A histidine on a helix, hydrogen-bonded to the backbone of an antibody loop, is the landmark of this binding site. It belongs to the target, an HTH araC/xylS-type domain-containing protein from Hydrocarboniphaga effusa, and the binder is an antibody Fv. All structures and outcomes here are computed predictions, plausible but not verified by measurement.

Target sequence: MNRLDGDPGASVAASRRASGTSLRMLEARAFIEAHFTHPITPTRIARHVGLATPLLNREFQRAFGESPRQVLMNCRMRAAHDRLADGTPTTEVALQVGYHSDRTFAADYRKWLSAAQ

Starting design: VH: QVQLVQSGGEVKKPGASVKVSCKASGYDFKNGILSWVRQAPGQGLEWMGWILLNADLAKYAQKVQGRVSMTIDTHTSTANMELRSLRSDDTAVYYCAKRHYKRTGSGRYYTELVWGQGTTVTVSS VL: DVVMTQSPLSLPVTLGQPASISCRSSQSLLNNQGSNYLSWFQQRPGQSPRRLIYKASNRDSGVPDRFSGSGSGTDFTLKISRVEAEDVGVYYCMQPSEFGYTFGGGTKVEIK

Predicted starting complex, target first:
């Protein structure tokens, strides 16, 4: 079981930007950033902050402009990119960042790379 | 032992294309990133791009975007880089590089970044 | 593009003495997991490059322990604790961001 520490600078920036955003939405985002290598779902995230899943999705989108799934995928892709750049085999990287399918990993990585161009 | 063996040097005229090959021996070309790096005479290293071998997905340096293609033939364990519309400032030694993986007797992976021997491409009128 | 700046450009060294090479990036290389993604390469005269260090401080396989990397954020250092004749060559830092990889301009290490 991997424990992932969040980026302290990102947490501080999120708190400042979110003056008026509920503490639950900040906590939901922090949970994703700390646990993205595990098989978390919007339902698991919603349970962490004591909300129904549809409400989490709506309020999270309102607060951050991204869905919980989008934030999760971005966290995973950043970590994956860094490990691929070091030369870690793709099959290991996909597993390390929480994917069960190399095909799904490659598809999401392609999307992430396209957004960075 | 893992080796990356590159195709031989080439002399080209401006406007032509060149294809540099990089053949692996001693392992499967299914996993990870293979990078292409060039070095003009007397100059530093310049990244050209990489290909993600299992997805046939490539990322190219902006300077050569639109002129370069990187591909893989898994049957022959050969990566290819094609550079089109050649200019005199494309004269360089072109290298491929890939990290290889080895399982030791203790079951550990260790990895080392392996480089090809380099391919000299000369573009002159 | 992330710009990588090395200093010095040329580094004359005495055998057996330490040497130090600096690299500065235009953007932080510290990722969201607390790791710095910076590599160091060595190129001996007439040879292909060789990676020495990845993730700022990790020696690649087969690299002697006289080479060490340090630094964080935008400022990084490669040290050779006791320079040997085989350490002559050009040293490059490199960052591997999703926008594209970029190398520093190089530091030429020569024996005095």
């Amino acid at each position: 079981m991997n424990r992932l520490d969040g980026d302290p600078g990102a947490s501080v920036a999120a708190s400042r930007r979110a003056s008026g955003t509920s503490l639950r939405m900040l906590e939901a985002r922090a949970f994703i950033e700390a646990h993205f290598t595990h098989p978390i779902t919007p339902t698991r995230i919603a349970r962490h902050v004591g909300l129904a899943t549809p409400l989490l999705n709506r309020e999270f989108q309102r607060a951050f402009g991204e869905s919980p799934r989008q934030v999760l995928m971005n966290c995973r892709m950043r970590a994956a990119h860094d490990r691929l750049a070091d030369g870690t085999p793709t099959t290991e990287v996909a597993l390390q960042v929480g994917y069960h399918s190399d095909r799904t990993f490659a598809a999401d990585y392609r999307k992430w790379l396209s957004a960075a161009q | 032992q893992v080796q990356l063996v590159q195709s031989g040097g080439e002399v080209k005229k401006p406007g032509a294309s060149v294809k540099v090959s990089c053949k692996a021996s001693g392992y499967d070309f299914k996993n990870g990133i293979l990078s292409w790096v060039r070095q003009a005479p007397g100059q530093g290293l310049e990244w050209m791009g990489w290909i993600l071998l299992n997805a046939d997905l490539a990322k190219y340096a902006q300077k050569v975007q639109g002129r370069v293609s990187m591909t893989i033939d898994t049957h022959t364990s050969t990566a290819n880089m094609e550079l089109r519309s050649l200019r005199s400032d494309d004269t360089a030694v072109y290298y491929c590089a890939k990290r290889h993986y080895k399982r030791t007797g203790s079951g550990r992976y260790y990895t080392e970044l392996v480089w090809g021997q380099g391919t000299t491409v000369t573009v002159s009128s | 593009d992330v710009v990588m700046t090395q200093s010095p450009l040329s580094l004359p060294v005495t055998l057996g003495q330490p040497a130090s090479i600096s690299c500065r990036s235009s953007q932080s290389l510290l990722n969201n997991q607390g790791s710095n993604y910076l590599s160091w390469f060595q190129q001996r005269p007439g040879q292909s490059p060789r990676r020495l260090i990845y993730k700022a401080s990790n020696r690649d396989s087969g690299v002697p322990d006289r080479f060490s990397g340090s630094g964080s954020g935008t400022d990084f250092t490669l040290k050779i604790s006791r320079v040997e004749a085989e350490d002559v060559g050009v040293y490059y830092c490199m960052q591997p961001s999703e926008f594209g990889y970029t190398f520093g301009g190089g530091t030429k290490v020569e024996i005095k």

Binder residues carry H: for the heavy chain or L: for the light chain, and target residues have no prefix. Numbering is sequential along each chain rather than by an antibody scheme.

At the start, CDR-L3 meets that histidine, His81, while CDR-L1 and CDR-L2 lie against the acidic pair Asp82 and Asp86. CDR-H1 follows the target's Pro89 to Thr91 stretch, and CDR-H2 covers Tyr109 and Leu113. Each round edits the template, meaning the best design so far, and is judged against it.

Round 1 makes the edit L:Gln33Arg, and predicted binding is reduced. The CDR-L1 glutamine rests against Phe36, whereas the arginine variant has no reliably modelled pose. Repulsion from nearby Arg83 is a possible cause. The template keeps its glutamine.

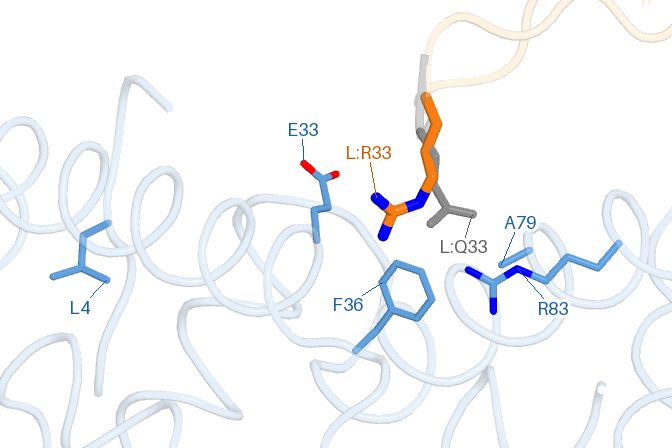
L:Gln33Arg near Glu33, Phe36 and Arg83, with the old side chain in gray, the new one in orange and target residues in blue. Only one of the repeated predictions is pictured each time, with dashes for its possible hydrogen bonds; the description keeps to bonds found in a majority of the models.

In round 2, L:Ser97His is far inferior by the score. The serine in CDR-L3 only grazes His81, and with histidine the complex cannot be placed with confidence. A ring may be too bulky where the loop's backbone approaches the target helix. The edit is dropped.

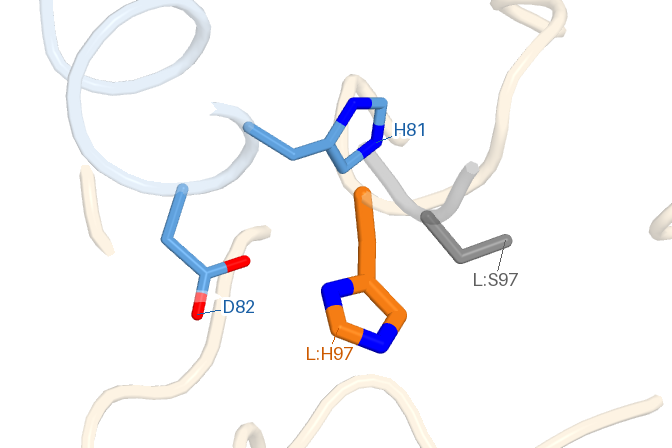
L:Ser97His beside the target's His81 and Asp82.

Round 3 tries L:Tyr37Phe, which is predicted to diminish binding. Both rings lie against Asp82 and Asp86 from CDR-L1, and the variant even gains a salt bridge between L:Lys55 and Asp86. Removing the hydroxyl leaves a wholly nonpolar side chain beside two carboxylates, which probably suits them less well. The template stands.

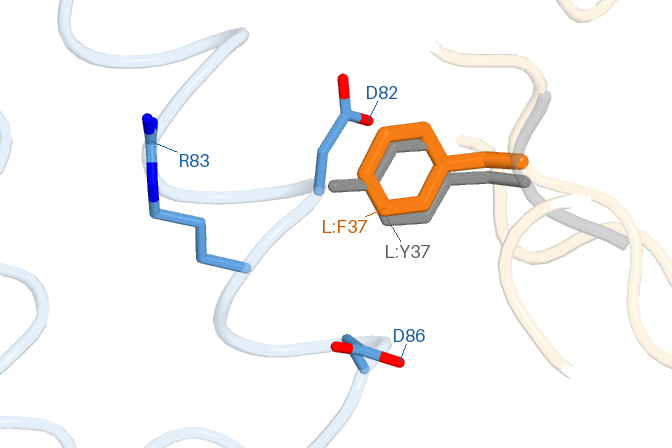
L:Tyr37Phe with Asp82, Arg83 and Asp86 of the target.

With L:Asn32Tyr in round 4, the design is inferior by the score. The CDR-L1 asparagine hardly reaches Cys75 and Arg78, while tyrosine packs against both and against Phe36, and hydrogen-bonds to the Cys75 backbone. Elsewhere, H:Arg99 gains a salt bridge with Asp86, and L:Arg51 loses its hydrogen bond to that residue's backbone. These changes are mostly gains and do not readily explain the result. The asparagine stays.

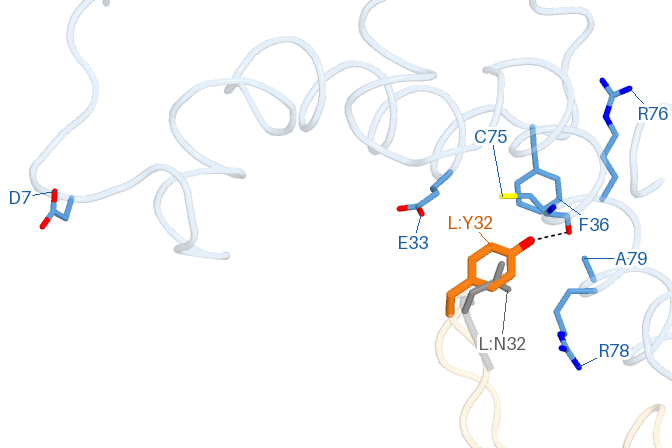
L:Asn32Tyr among target residues including Phe36, Cys75 and Arg78.

Round 5 introduces L:Tyr101Leu, and predicted binding is greatly reduced. This CDR-L3 tyrosine makes only glancing contact with Ala85, yet the leucine variant yields no trustworthy pose. The ring may support the loop or the pairing of the two chains, a role that target contacts would not reveal. The edit is discarded.

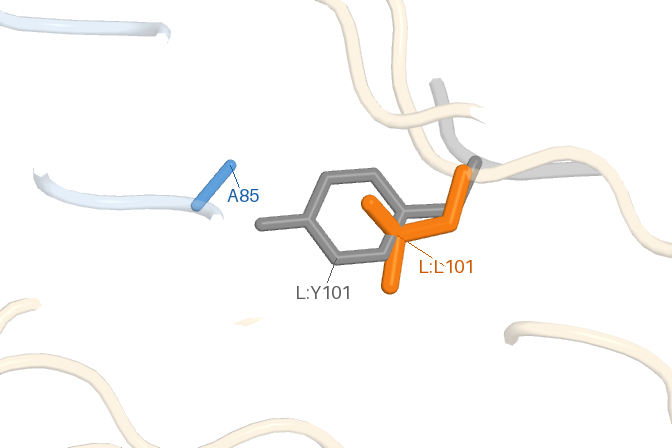
L:Tyr101Leu laid onto the template's pose, next to Ala85.

The round 6 edit, L:Glu98Val, is predicted to diminish binding sharply. In CDR-L3, the glutamate forms a salt bridge with Arg78, lies against His81 and Trp112, and hydrogen-bonds to His81 through its backbone. The valine variant's placement is uncertain. A short, branched, uncharged side chain presumably cannot reproduce that arrangement, and glutamate is retained.

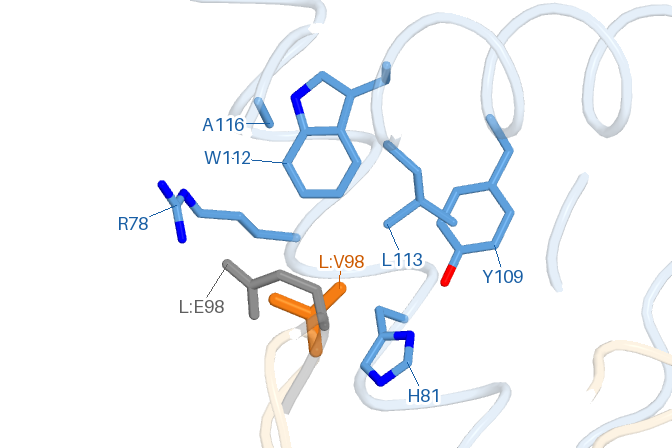
L:Glu98Val with target residues including Arg78, His81 and Trp112.

In round 7, L:Pro96Val proves far inferior by the score. The proline sits against Ala85, and its backbone accepts a hydrogen bond from His81. No dependable pose emerges with valine. Proline restricts backbone rotation, so it may hold CDR-L3 in the shape that meets the histidine. The template is unaltered.

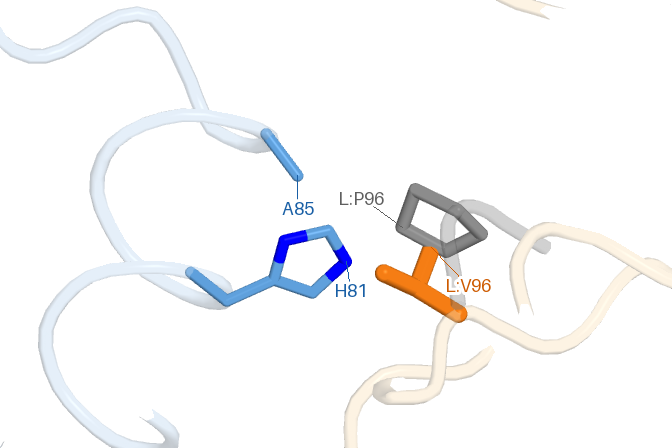
L:Pro96Val next to the target's His81 and Ala85.

Round 8 tries L:Asn31Arg, and predicted binding is improved. The CDR-L1 asparagine hydrogen-bonds to Asp82, whereas arginine forms a salt bridge with it and packs against both Asp82 and Arg78. The new positive charge is close to that of Arg78, but pairing with the aspartate appears to outweigh the repulsion. This design becomes the template.

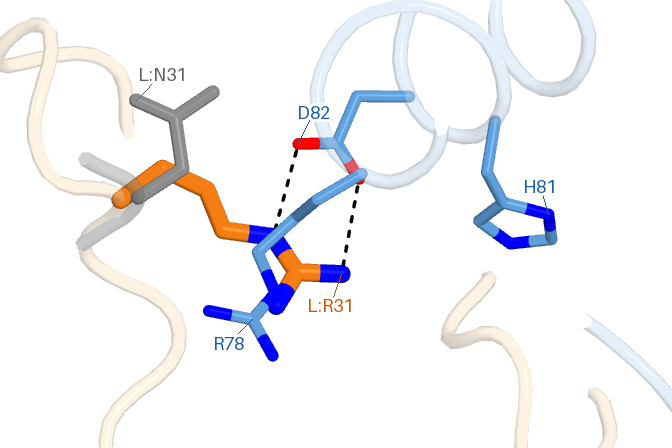
L:Asn31Arg with Arg78, His81 and Asp82 of the target.

With L:Glu98Gln in round 9, predicted binding is greatly reduced. In the current template, the glutamate keeps its contacts with His81 and Trp112, but it lies near the like charge of Asp82 and shows no salt bridge to Arg78. Even so, the similarly sized glutamine leaves the pose unresolved. Taken with valine, this suggests that the negative charge matters, perhaps by balancing Arg78 and now L:Arg31. Glutamate stays.

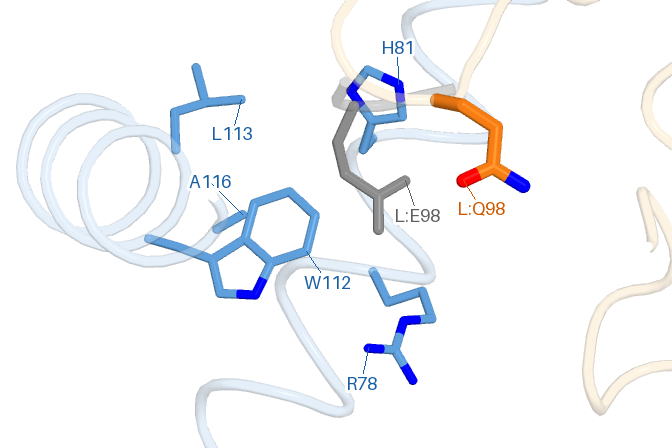
L:Glu98Gln laid onto the template's pose, near Arg78, His81 and Trp112.

Round 10 makes the edit H:Asn31Phe, leaving predicted binding essentially unchanged. The CDR-H1 asparagine rests on Pro89 and Thr90 and hydrogen-bonds to the backbones and side chains of Thr90 and Thr91. Phenylalanine gives up those bonds and lies against Pro89 and Thr91, so nonpolar contact may roughly repay the loss. The edit is not carried forward.

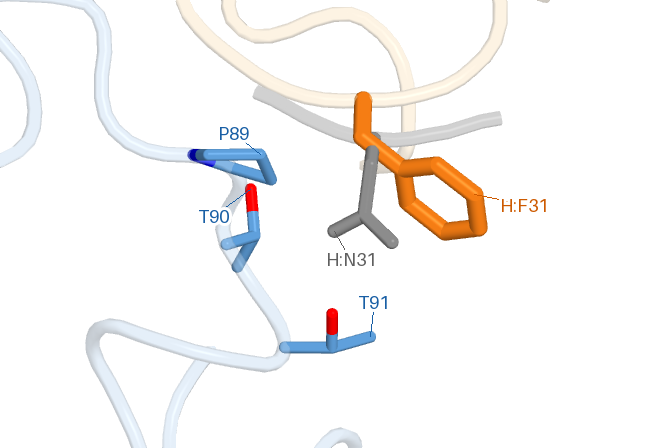
H:Asn31Phe beside the target's Pro89, Thr90 and Thr91.

In round 11, H:Asn31Asp is predicted to boost binding. Aspartate preserves the asparagine's contacts except for the hydrogen bond to the Thr91 side chain. Elsewhere, H:Arg108 comes to rest against Glu92, and the H:Gly32 backbone loses its bond to Thr90. The two threonines begin a helix, where exposed backbone NH groups tend to favor a carboxylate, which could explain the gain. The edit joins the template.

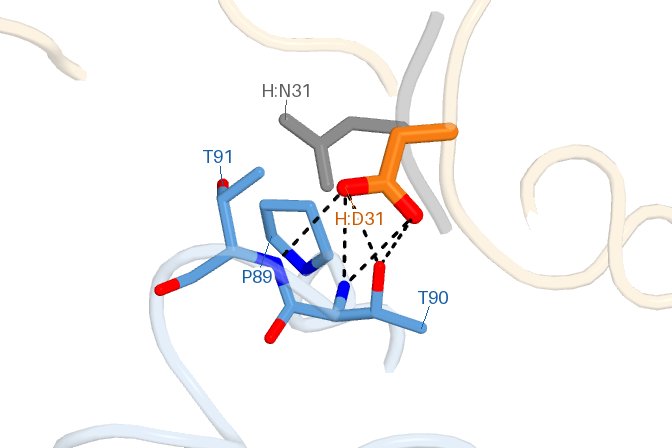
H:Asn31Asp with Pro89, Thr90 and Thr91 of the target.

Round 12 introduces L:Tyr37Asn, which is superior by the score. A hydrogen bond to Asp82 replaces the ring's packing against Asp82 and Asp86. L:Lys55 gains a salt bridge with Asp86, while L:Tyr101 loses its contact with Ala85. That bridge also appears with phenylalanine, so it is unlikely to explain the gain alone. Asparagine ranks above tyrosine, and tyrosine above phenylalanine, suggesting that this acidic patch prefers a small polar partner. The template takes the asparagine.

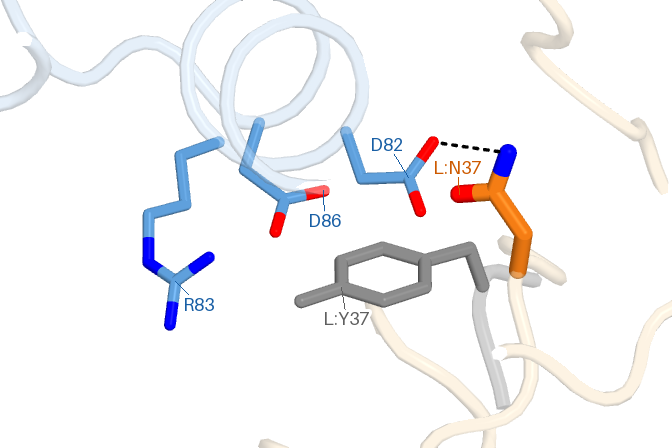
L:Tyr37Asn near the target's Asp82, Arg83 and Asp86.

The round 13 edit, H:Tyr109Asn, is about level with the template by the score. Neither side chain keeps a steady contact with the target from this CDR-H3 position. H:Tyr101 gains a hydrogen bond to Glu92 as H:Arg108 loses its packing there, and these shifts may cancel. The tyrosine remains.

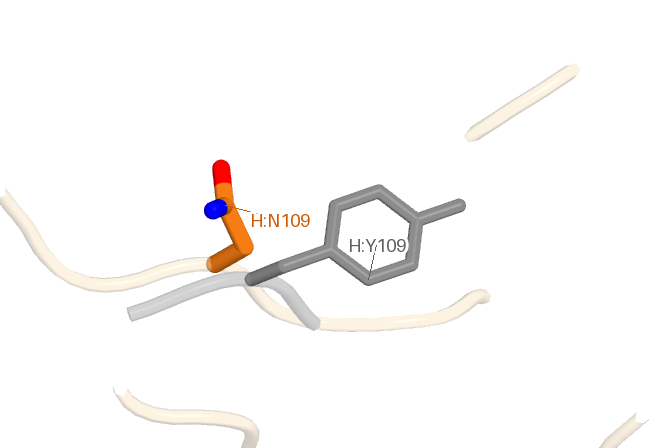
H:Tyr109Asn, with no target residue close enough to be drawn.

Round 14 tries L:Gln33Glu, and predicted binding is about unchanged. Glutamate keeps the contact with Phe36 and adds a salt bridge to Arg83. That pairing fits the repulsion proposed for arginine here, but it may only just repay the cost of taking water away from the charges. The edit is not adopted.

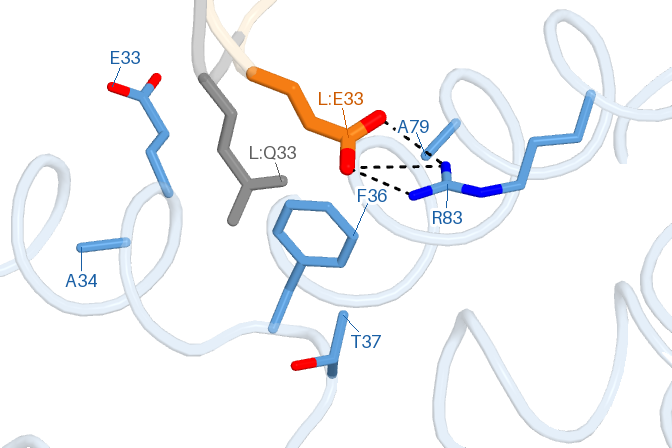
L:Gln33Glu among target residues including Glu33, Phe36 and Arg83.

In round 15, H:His100Ser makes little difference to predicted binding. This CDR-H3 position has no lasting contact with the target in either form. H:Tyr110 gains packing against Glu92, while H:Tyr101 loses its contact with Pro89 and H:Arg108 its packing with Glu92. The loop seems to adjust without net benefit, and the template keeps histidine.

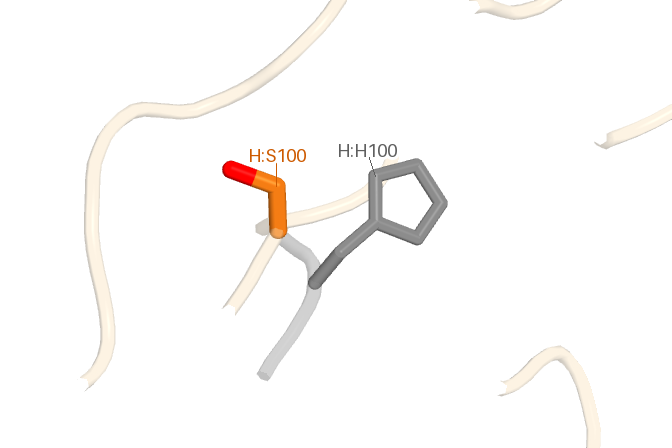
H:His100Ser, with no target residue near enough to show.

The best design overall is the template from round 12, carrying L:Asn31Arg, H:Asn31Asp and L:Tyr37Asn. It is far superior to the starting design by the score, and its interface is modelled with confidence.

Final design: VH: QVQLVQSGGEVKKPGASVKVSCKASGYDFKDGILSWVRQAPGQGLEWMGWILLNADLAKYAQKVQGRVSMTIDTHTSTANMELRSLRSDDTAVYYCAKRHYKRTGSGRYYTELVWGQGTTVTVSS VL: DVVMTQSPLSLPVTLGQPASISCRSSQSLLRNQGSNNLSWFQQRPGQSPRRLIYKASNRDSGVPDRFSGSGSGTDFTLKISRVEAEDVGVYYCMQPSEFGYTFGGGTKVEIK

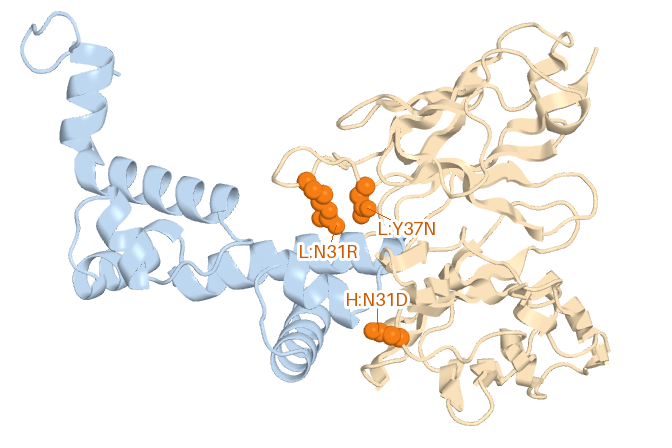
The whole final complex, with the target in pale blue, the binder in pale orange and the side chains that differ from the start as orange spheres.

The predictions favor a binder that meets Asp82 with a positive charge at L:31 and a small hydrogen-bonding side chain at L:37, and that offers a carboxylate at H:31 to the helix beginning at Thr90. Around His81, they favor keeping CDR-L3 as it starts: rigid L:Pro96, small L:Ser97, acidic L:Glu98 and aromatic L:Tyr101. The modelled interface also includes H:Trp50, H:Leu52 and H:Leu57 over the Tyr109 and Leu113 patch, and L:Arg51, L:Lys55 and H:Arg99 around Asp86, although no round tests these positions.

The edits tried at H:100 and H:109 offer no predicted gain, and neither does an added salt bridge from L:33. The predictions argue against arginine at L:33, tyrosine at L:32 and phenylalanine at L:37. Most strongly, they argue against removing the charge at L:98 or disturbing the other tested CDR-L3 residues, even those that scarcely meet the target.